# Mutating a nanobody against the ribonuclease VapC

The target was a VapC from Cyanophyceae, a member of a ribonuclease family known from bacterial toxin-antitoxin systems. The binder was a nanobody with three binding loops, CDR1 to CDR3, numbered here sequentially rather than by an antibody scheme. All structures and outcomes described here were computed, and none was measured in the laboratory.

Target sequence, possibly one domain of the protein: MSYLLDTNILTAILKKNEQITNKLEEVDFIGQEVFISRIAYYESKRGLIYANATRQLSELNEVCTNYKILFLDNLEIFERACEIHLDLKRRGNRLEDADILIAATAIAHGLILVSHDSDMQRVPGISLEDWLQTES

Starting nanobody: DVQLVESGGGLVQPGGSLRLSCAASESIFRYRAMAWYRQGPGEQRELVAVINSSGRTLYADSVKGRFTISRDNAKNMVYLLMSNLRPEDTAVYYCNRQINQPWGQGTQVTVSS

Co-folded model of the target and the binder:
Amino acid sequence: MSYLLDTNILTAILKKNEQITNKLEEVDFIGQEVFISRIAYYESKRGLIYANATRQLSELNEVCTNYKILFLDNLEIFERACEIHLDLKRRGNRLEDADILIAATAIAHGLILVSHDSDMQRVPGISLEDWLQTES
Amino acid sequence: DVQLVESGGGLVQPGGSLRLSCAASESIFRYRAMAWYRQGPGEQRELVAVINSSGRTLYADSVKGRFTISRDNAKNMVYLLMSNLRPEDTAVYYCNRQINQPWGQGTQVTVSS
Repeated sequence: MSYLLDTNILTAILKKNEQITNKLEEVDFIGQEVFISRIAYYESKRGLIYANATRQLSELNEVCTNYKILFLDNLEIFERACEIHLDLKRRGNRLEDADILIAATAIAHGLILVSHDSDMQRVPGISLEDWLQTES
Repeated sequence: DVQLVESGGGLVQPGGSLRLSCAASESIFRYRAMAWYRQGPGEQRELVAVINSSGRTLYADSVKGRFTISRDNAKNMVYLLMSNLRPEDTAVYYCNRQINQPWGQGTQVTVSS
């Protein structure tokens, strides 16, 4: 089993959310791989810079040295992104380009996307988990 | 980047003991499990033992009862105490568990007779 973390999960890690940190420790102990998208890094970092959150910026860098980073560095990611965009547009649905590219990265690498964003369920062919319990 | 350096290997007779050490260049162990792997001649690298940040351990069946993994978080060290060594334990031993961490040089353990 291998996972790709979305921006909202990365944010939860930086806030030391207990549910997320316990799940991460569990998957790590049993040898499952966890990846971070460079896009999720970008989205997290731009928000932290805006907020002048120096401590969390340092923590973001530490987290990213502990997990493998996936880049937008192969054509298949963009081919999947184009297909996702076309399918969503034909169905009258929207996702921002960043979300489409993260989903495309997961699909291209055969990863389970970990996200709290239920709109990701609209992506055709996505394998999705929500580690932040979706019930209120 | 974290640097992982293995040491403590050597030549030992069957039934002997060795203690392997793994030194990390910075204090990132609090988030991650650490592990020992080994690779014998012509074989794939295999997991030997795991220890997580809270001290929970797991061992391969082939070493259970003979090997003990431990860690010292204050010193950024992981250890593997190997007892009652057998010729089939001959391998290069590696410390790792960070997915994006390259493998180190390892430390050779040779159990000969």

The site on VapC was largely acidic. One helical stretch presented Glu25, Glu26, Asp28, Phe29 and Ile30, and another presented Glu62, Thr65 and Asn66. Glu33 lay in a strand, while Lys16, Gly31, Tyr67 and Lys68 lay in loops.

In the starting model, the nanobody's CDR1 reached Asp28, Phe29, Glu62, Asn66 and Tyr67 of the target. CDR2 gathered around Phe29 and met Glu25 and Glu26, and CDR3 rested against Lys68. Each step mutated the incumbent, meaning the best design so far, and was compared with it.

## Step 1: S27D + L58F

S27D + L58F gave a predicted loss, and the starting design stayed. The nanobody's Ser27, in CDR1, had made no steady contact, while Leu58, in CDR2, had leaned against the target's Phe29. The variant could not be placed reliably. A new negative charge near an acidic site and a bulkier ring beside Phe29 were both plausible causes, and the pairing left them unresolved.

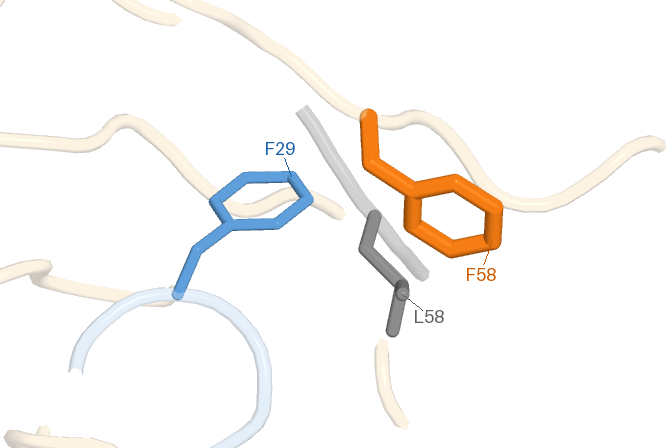
L58F beside the target's Phe29, with the old side chain gray, the new one orange and the target blue. Only one of the repeated predictions is pictured each time, with dashes for its possible hydrogen bonds; the text follows the consensus of the predictions, so the two can differ.

## Step 2: R32Y

With R32Y, the nanobody was far less likely to bind, by the model, and the mutation was dropped. Arg32 in CDR1 had formed a salt bridge with the target's Asp28, lain against Asp28 and Tyr67, and hydrogen-bonded to the backbone of Asn66. The tyrosine variant found no dependable binding position. Tyrosine offers bulk and a hydroxyl but no positive charge, so it probably could not tie these two parts of the site together.

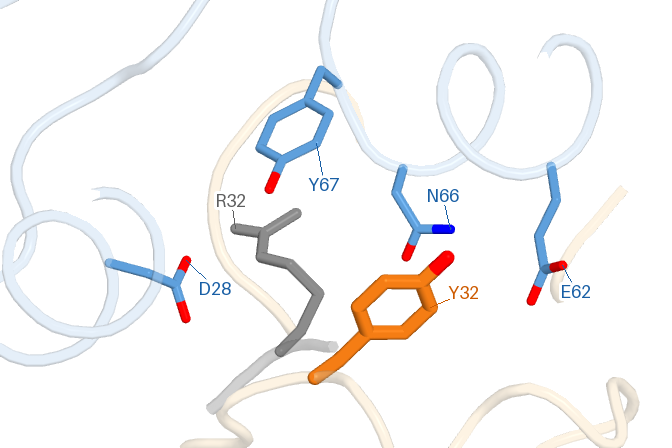
R32Y laid onto the earlier design's pose, with the target's Asp28, Glu62, Asn66 and Tyr67.

## Step 3: Q98R + I99D

Q98R + I99D produced a large predicted gain and became the incumbent. In CDR3, Gln98 had only grazed the target's Asn66, and Ile99 had lacked a steady partner. Now Arg98 hydrogen-bonded to the backbone of the target's Phe29 and rested on Gly31, while Asp99 brushed Glu33. The nanobody's Arg32 also settled against Asn66.

Backbone carbonyls at the end of a helix are often free to accept hydrogen bonds, which may explain why a long donor like arginine fitted here. Because the mutations arrived together, neither could take the credit alone.

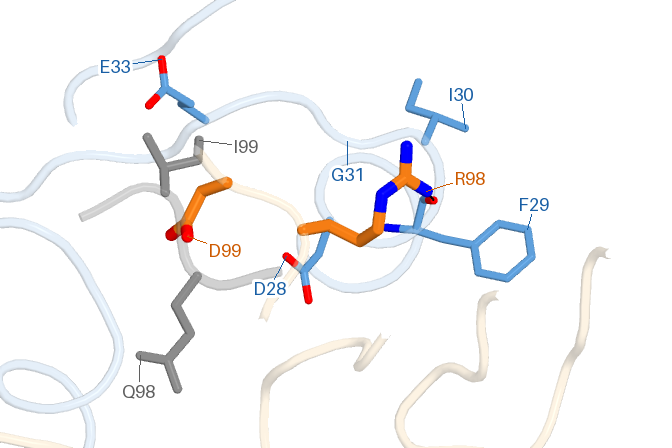
Q98R + I99D, with the old binder laid onto the new pose near the target's Phe29, Gly31 and Glu33.

## Step 4: S53N

S53N left predicted affinity about the same, so the incumbent stood. Ser53 in CDR2 had hydrogen-bonded to the target's Glu25, whereas asparagine made only glancing contact. The bond apparently contributed little, as is common where water can take over as a partner.

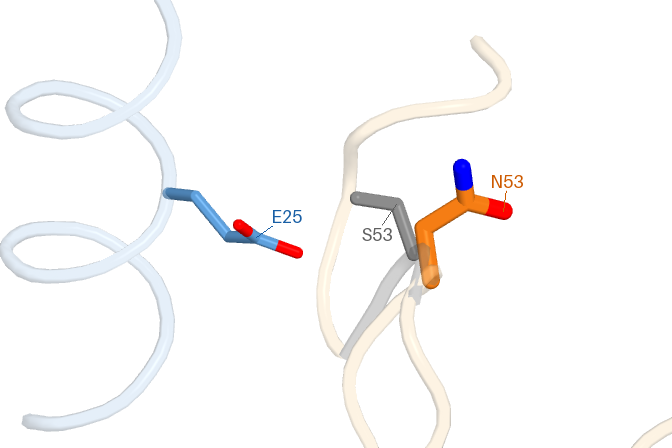
S53N next to the target's Glu25.

## Step 5: A33Y

A33Y was predicted to weaken binding greatly and was discarded. Ala33 in CDR1 had sat against the target's Asp28 and hydrogen-bonded to it through its own backbone. With tyrosine, the model settled on no trustworthy arrangement. A backbone hydrogen bond requires the main chain to come close, and a large ring probably prevented that approach.

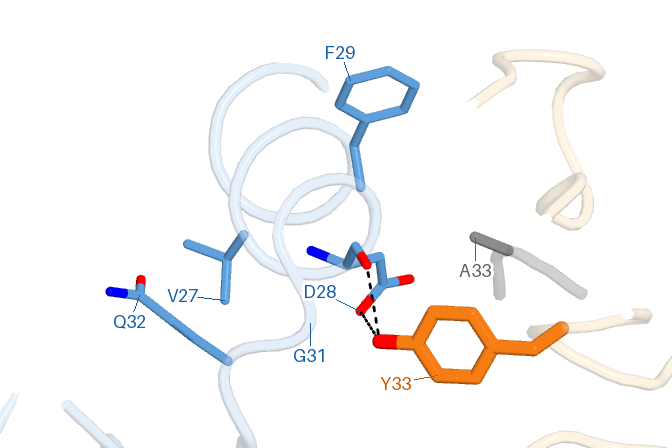
A33Y among the target's Val27, Asp28, Phe29, Gly31 and Gln32.

## Step 6: R32Y

R32Y, this time on the incumbent carrying Q98R + I99D, again brought a large predicted loss and was not kept. The nanobody's Arg32 had been nestled among the target's Asp28, Asn66 and Tyr67, with its salt bridge and hydrogen bond intact. Tyrosine once more left the placement uncertain, suggesting that the new CDR3 contacts could not compensate for this arginine.

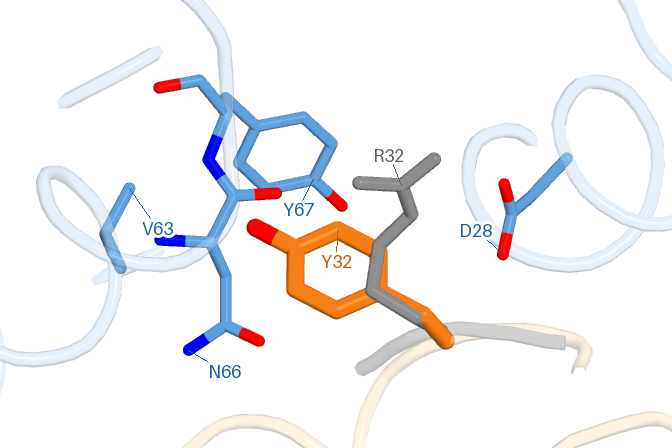
R32Y laid onto the earlier design's pose, with the target's Asp28, Val63, Asn66 and Tyr67.

## Step 7: S54K

S54K made no appreciable difference to predicted binding and was not adopted. Ser54 in CDR2 had skimmed the target's Glu25, and lysine formed a salt bridge with it. Elsewhere, the nanobody's Tyr31 came against Glu25 and its Arg97 hydrogen-bonded to Asn66. More contacts did not mean a better design, perhaps because the new charge pair barely repaid the cost of shedding water and restraining a flexible lysine.

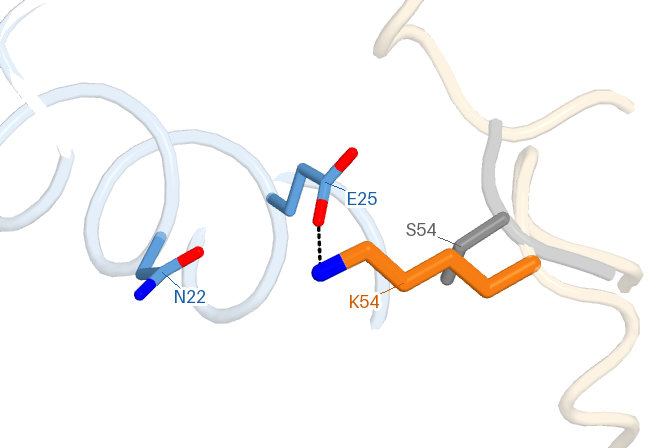
S54K with the target's Asn22 and Glu25.

## Step 8: T57S

After T57S, the nanobody was about as likely to bind, by the model, and the incumbent remained. Threonine and serine at this CDR2 position both made only faint contact with the target's Phe29. The methyl group that distinguishes them seemed to do little at the interface.

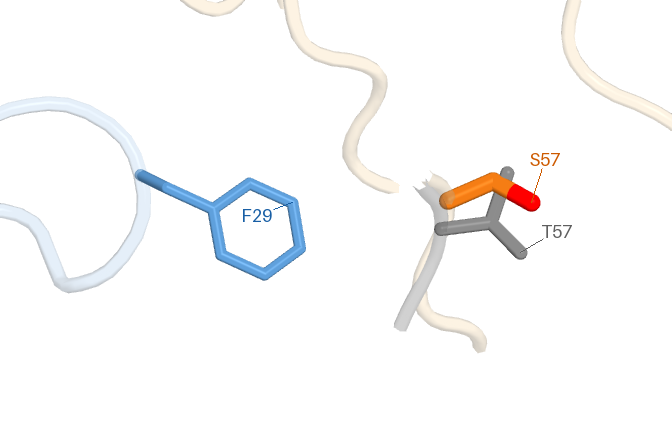
T57S near the target's Phe29.

## Step 9: S27T + I28K

Predicted affinity was lower with S27T + I28K, and the pair was set aside. In CDR1, Ser27 had lightly touched the target's Glu62 and Asn66, and Ile28 had grazed Asn66. Afterwards, Thr27 brushed Thr65, while Lys28 lay against Glu62 and hydrogen-bonded to Asn66 through its backbone. The nanobody's Arg97 also gained a hydrogen bond to the Asn66 backbone. These richer contacts did not explain the loss, and neither mutation was tested alone.

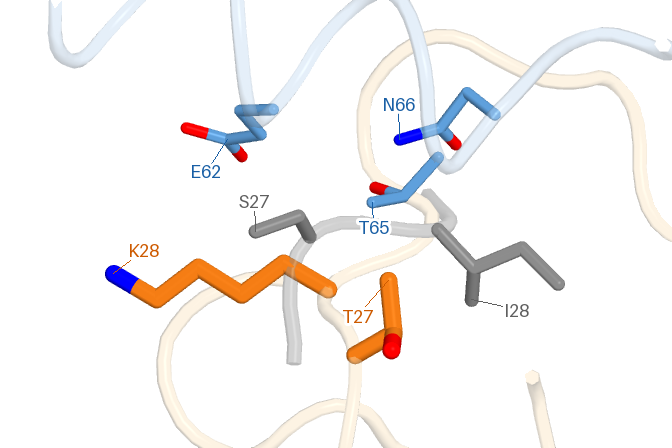
S27T + I28K with the target's Glu62, Thr65 and Asn66.

## Step 10: R32G

R32G caused a steep predicted loss, leaving the incumbent in place. Glycine removed the CDR1 side chain that had paired with the target's Asp28 and reached Asn66 and Tyr67, and no reliable complex emerged. Since both a large ring and the absence of a side chain fared badly, the likely explanation was the loss of arginine's charge and hydrogen bonding, more than any problem of size.

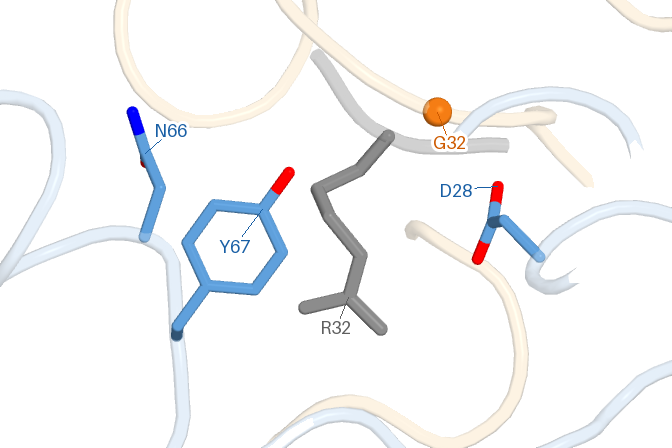
R32G with the target's Asp28, Asn66 and Tyr67.

## Step 11: S53D

Predicted binding was essentially unchanged by S53D, which was not carried forward. The CDR2 hydrogen bond to the target's Glu25 disappeared, and aspartate found no steady partner. The nanobody's Arg32 lost its packing against Asn66 and Tyr67, while its Arg30 moved away from the like-charged target residue Lys16. These shifts may have offset each other, but together with S53N the result suggested that position 53 was tolerant.

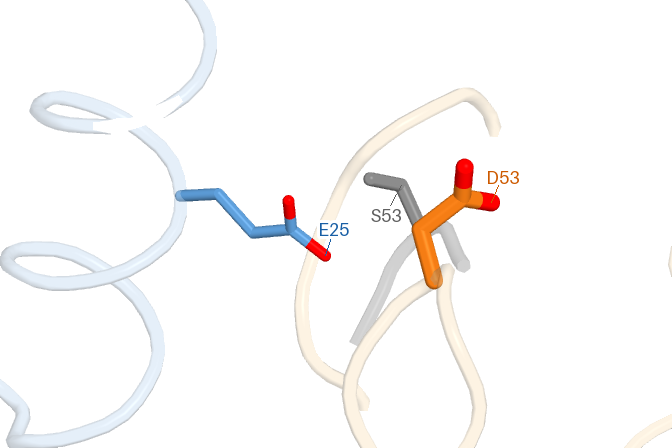
S53D next to the target's Glu25.

## Step 12: A33K

A33K made the nanobody much less likely to bind, by the model, and was rejected. Alanine's close fit and backbone hydrogen bond with the target's Asp28 gave way to an uncertain placement. A positive charge might seem suited to a spot beside an aspartate, but lysine, like tyrosine, was probably too large for this part of CDR1.

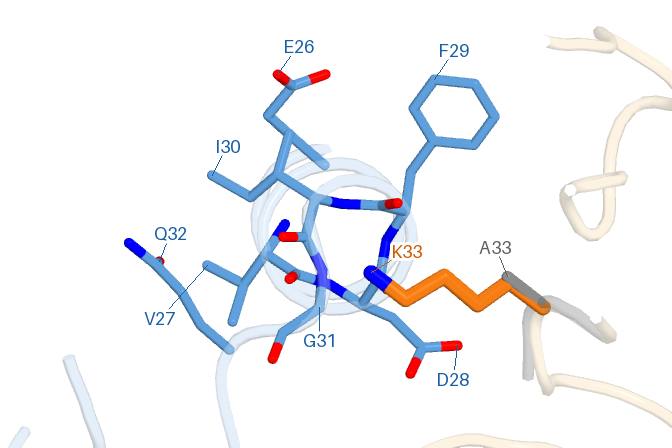
A33K laid onto the earlier design's pose, with the target's residues from Glu26 to Gln32.

## Step 13: Y31G

Y31G was predicted to strengthen binding, and it joined the incumbent. Tyr31 in CDR1 had rested on the target's Val63, whereas glycine only brushed Asp28. In CDR3, Asn100 gained backbone hydrogen bonds to the target's Glu33 and Lys68. The nanobody's Arg30 drew away from Lys16, and its Ser53 lost the bond to Glu25.

Removing the ring, or making the loop more flexible, may have let the nanobody seat itself better. The new hydrogen bonds appeared in a different loop from the mutation, a reason to inspect the whole interface after any change.

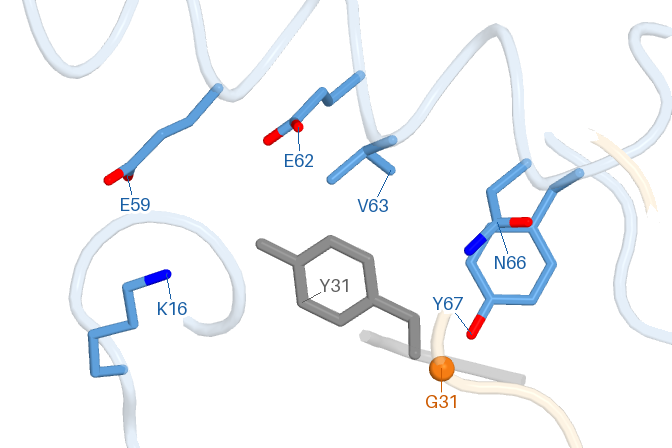
Y31G with the target's Lys16, Glu62, Val63, Asn66 and Tyr67.

## Step 14: A33D + D99I

With A33D + D99I, predicted affinity was far lower, and the incumbent was retained. Ala33 in CDR1 had fitted against the target's Asp28 and Phe29, with its backbone bonded to Asp28, and Asp99 in CDR3 had lain against Glu33. The model could not dock the variant convincingly. Asp33 would add bulk and a like charge beside Asp28, consistent with the earlier losses on enlarging the alanine. The return to Ile99 might also have contributed.

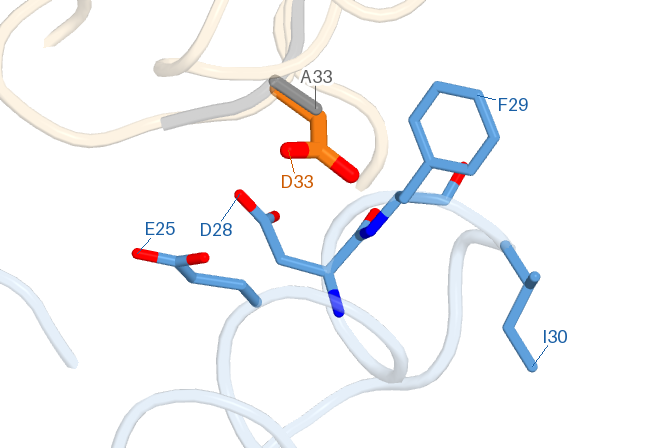
A33D laid onto the earlier design's pose, with the target's Glu25, Asp28, Phe29 and Ile30.

## Step 15: R98K

R98K led to a large predicted loss and went no further. Arg98 in CDR3 had hydrogen-bonded to the backbone of the target's Phe29 and covered Gly31, but the lysine variant had no well-defined position on the target. Positive charge alone was therefore insufficient. Arginine's longer reach and flat guanidinium group, rich in hydrogen-bond donors, probably supplied a fit that neither lysine nor the original glutamine could.

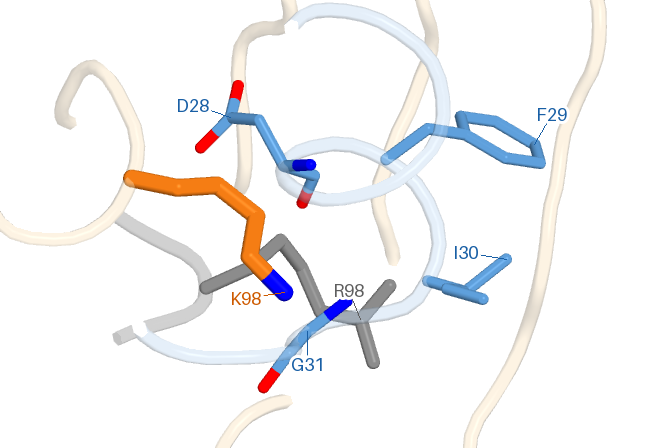
R98K with the target's Asp28, Phe29, Ile30 and Gly31.

## Step 16: L58R

L58R was predicted to weaken binding sharply, so leucine stayed. Both side chains lay against the target's Phe29, and the contacts alone did not account for the difference. Leucine's compact, nonpolar shape may simply have suited the ring better than a long, charged group. That reading also fitted the loss with phenylalanine in step 1, although S27D clouded that comparison.

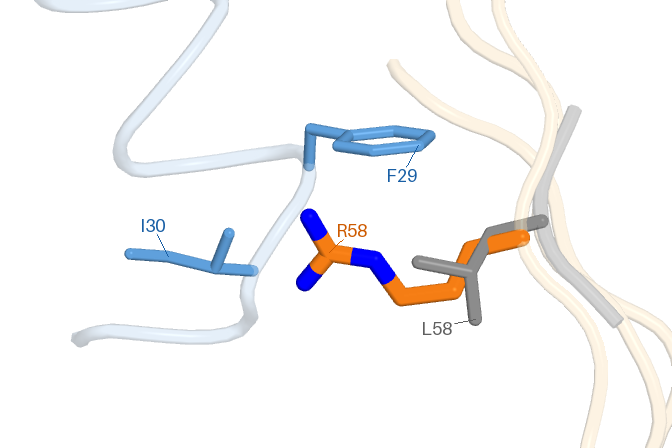
L58R beside the target's Phe29 and Ile30.

## Step 17: Q101V

Predicted affinity was higher with Q101V, which became the incumbent. Gln101 in CDR3 had grazed the target's Lys68, and valine made no steady contact at all. However, the nanobody's Asp99 now lay against Lys68 and formed a backbone hydrogen bond with it, while Asn100 lost its bond to Glu33. The benefit was probably indirect, with the branched valine favoring a loop shape that brought its neighbors toward Lys68.

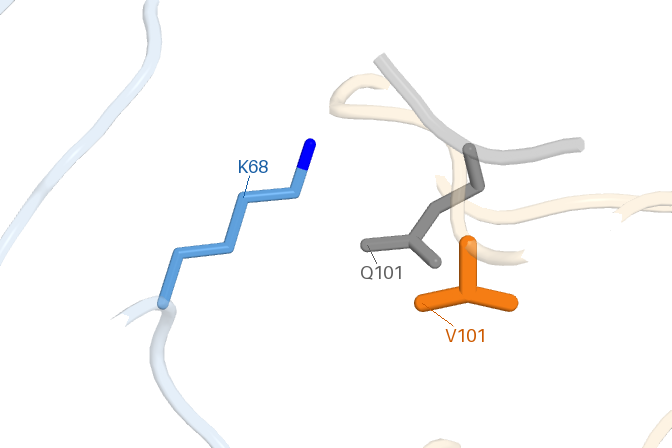
Q101V near the target's Lys68.

## The final design

The best design carried Y31G + Q98R + I99D + Q101V. It was far more likely to bind than the starting nanobody, by the model, and its interface was predicted with confidence.

Final nanobody: DVQLVESGGGLVQPGGSLRLSCAASESIFRGRAMAWYRQGPGEQRELVAVINSSGRTLYADSVKGRFTISRDNAKNMVYLLMSNLRPEDTAVYYCNRRDNVPWGQGTQVTVSS

In this model, the nanobody's Ser27, Arg30, Arg32 and Arg97 all hydrogen-bonded to the target's Asn66. Arg30 also formed a salt bridge with Glu62. It was near Lys16 again, and Ser53 had regained its bond to Glu25, so neither of those shifts seen with Y31G had lasted.

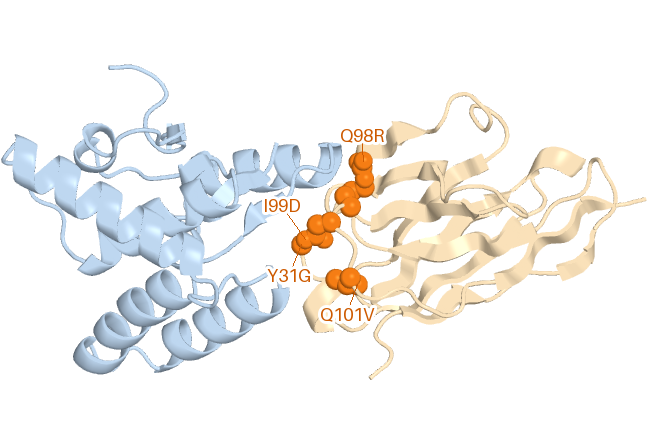
The whole final complex, with the target pale blue, the binder pale orange and the side chains that differ from the start as orange spheres.

## What this target wants from a binder

The predictions favored arginine at two binder positions. Arg32 paired with the target's Asp28 and reached Asn66 and Tyr67, and Arg98 met the backbone at Phe29 and Gly31. They also favored a small residue at binder position 33, where alanine let the main chain bond to Asp28, and a compact hydrophobic leucine at 58 against Phe29. The binder's Val50, Asn52 and Arg56 completed the surface around that ring, with Arg56 also pairing with Glu26, though none of them was varied.

Around these anchors, the model preferred glycine to tyrosine at binder position 31 and valine to glutamine at 101, with Asp99 and Asn100 lying along the target's Lys68. Binder positions 53, 54 and 57 tolerated the substitutions tried, with no predicted gain.

The predictions argued against replacing either anchoring arginine, enlarging Ala33 or putting arginine at 58. Although the site was acidic, none of the designs that introduced a lysine improved on its incumbent. Positive charge was favored where the side chain's shape and hydrogen bonds also fitted the target.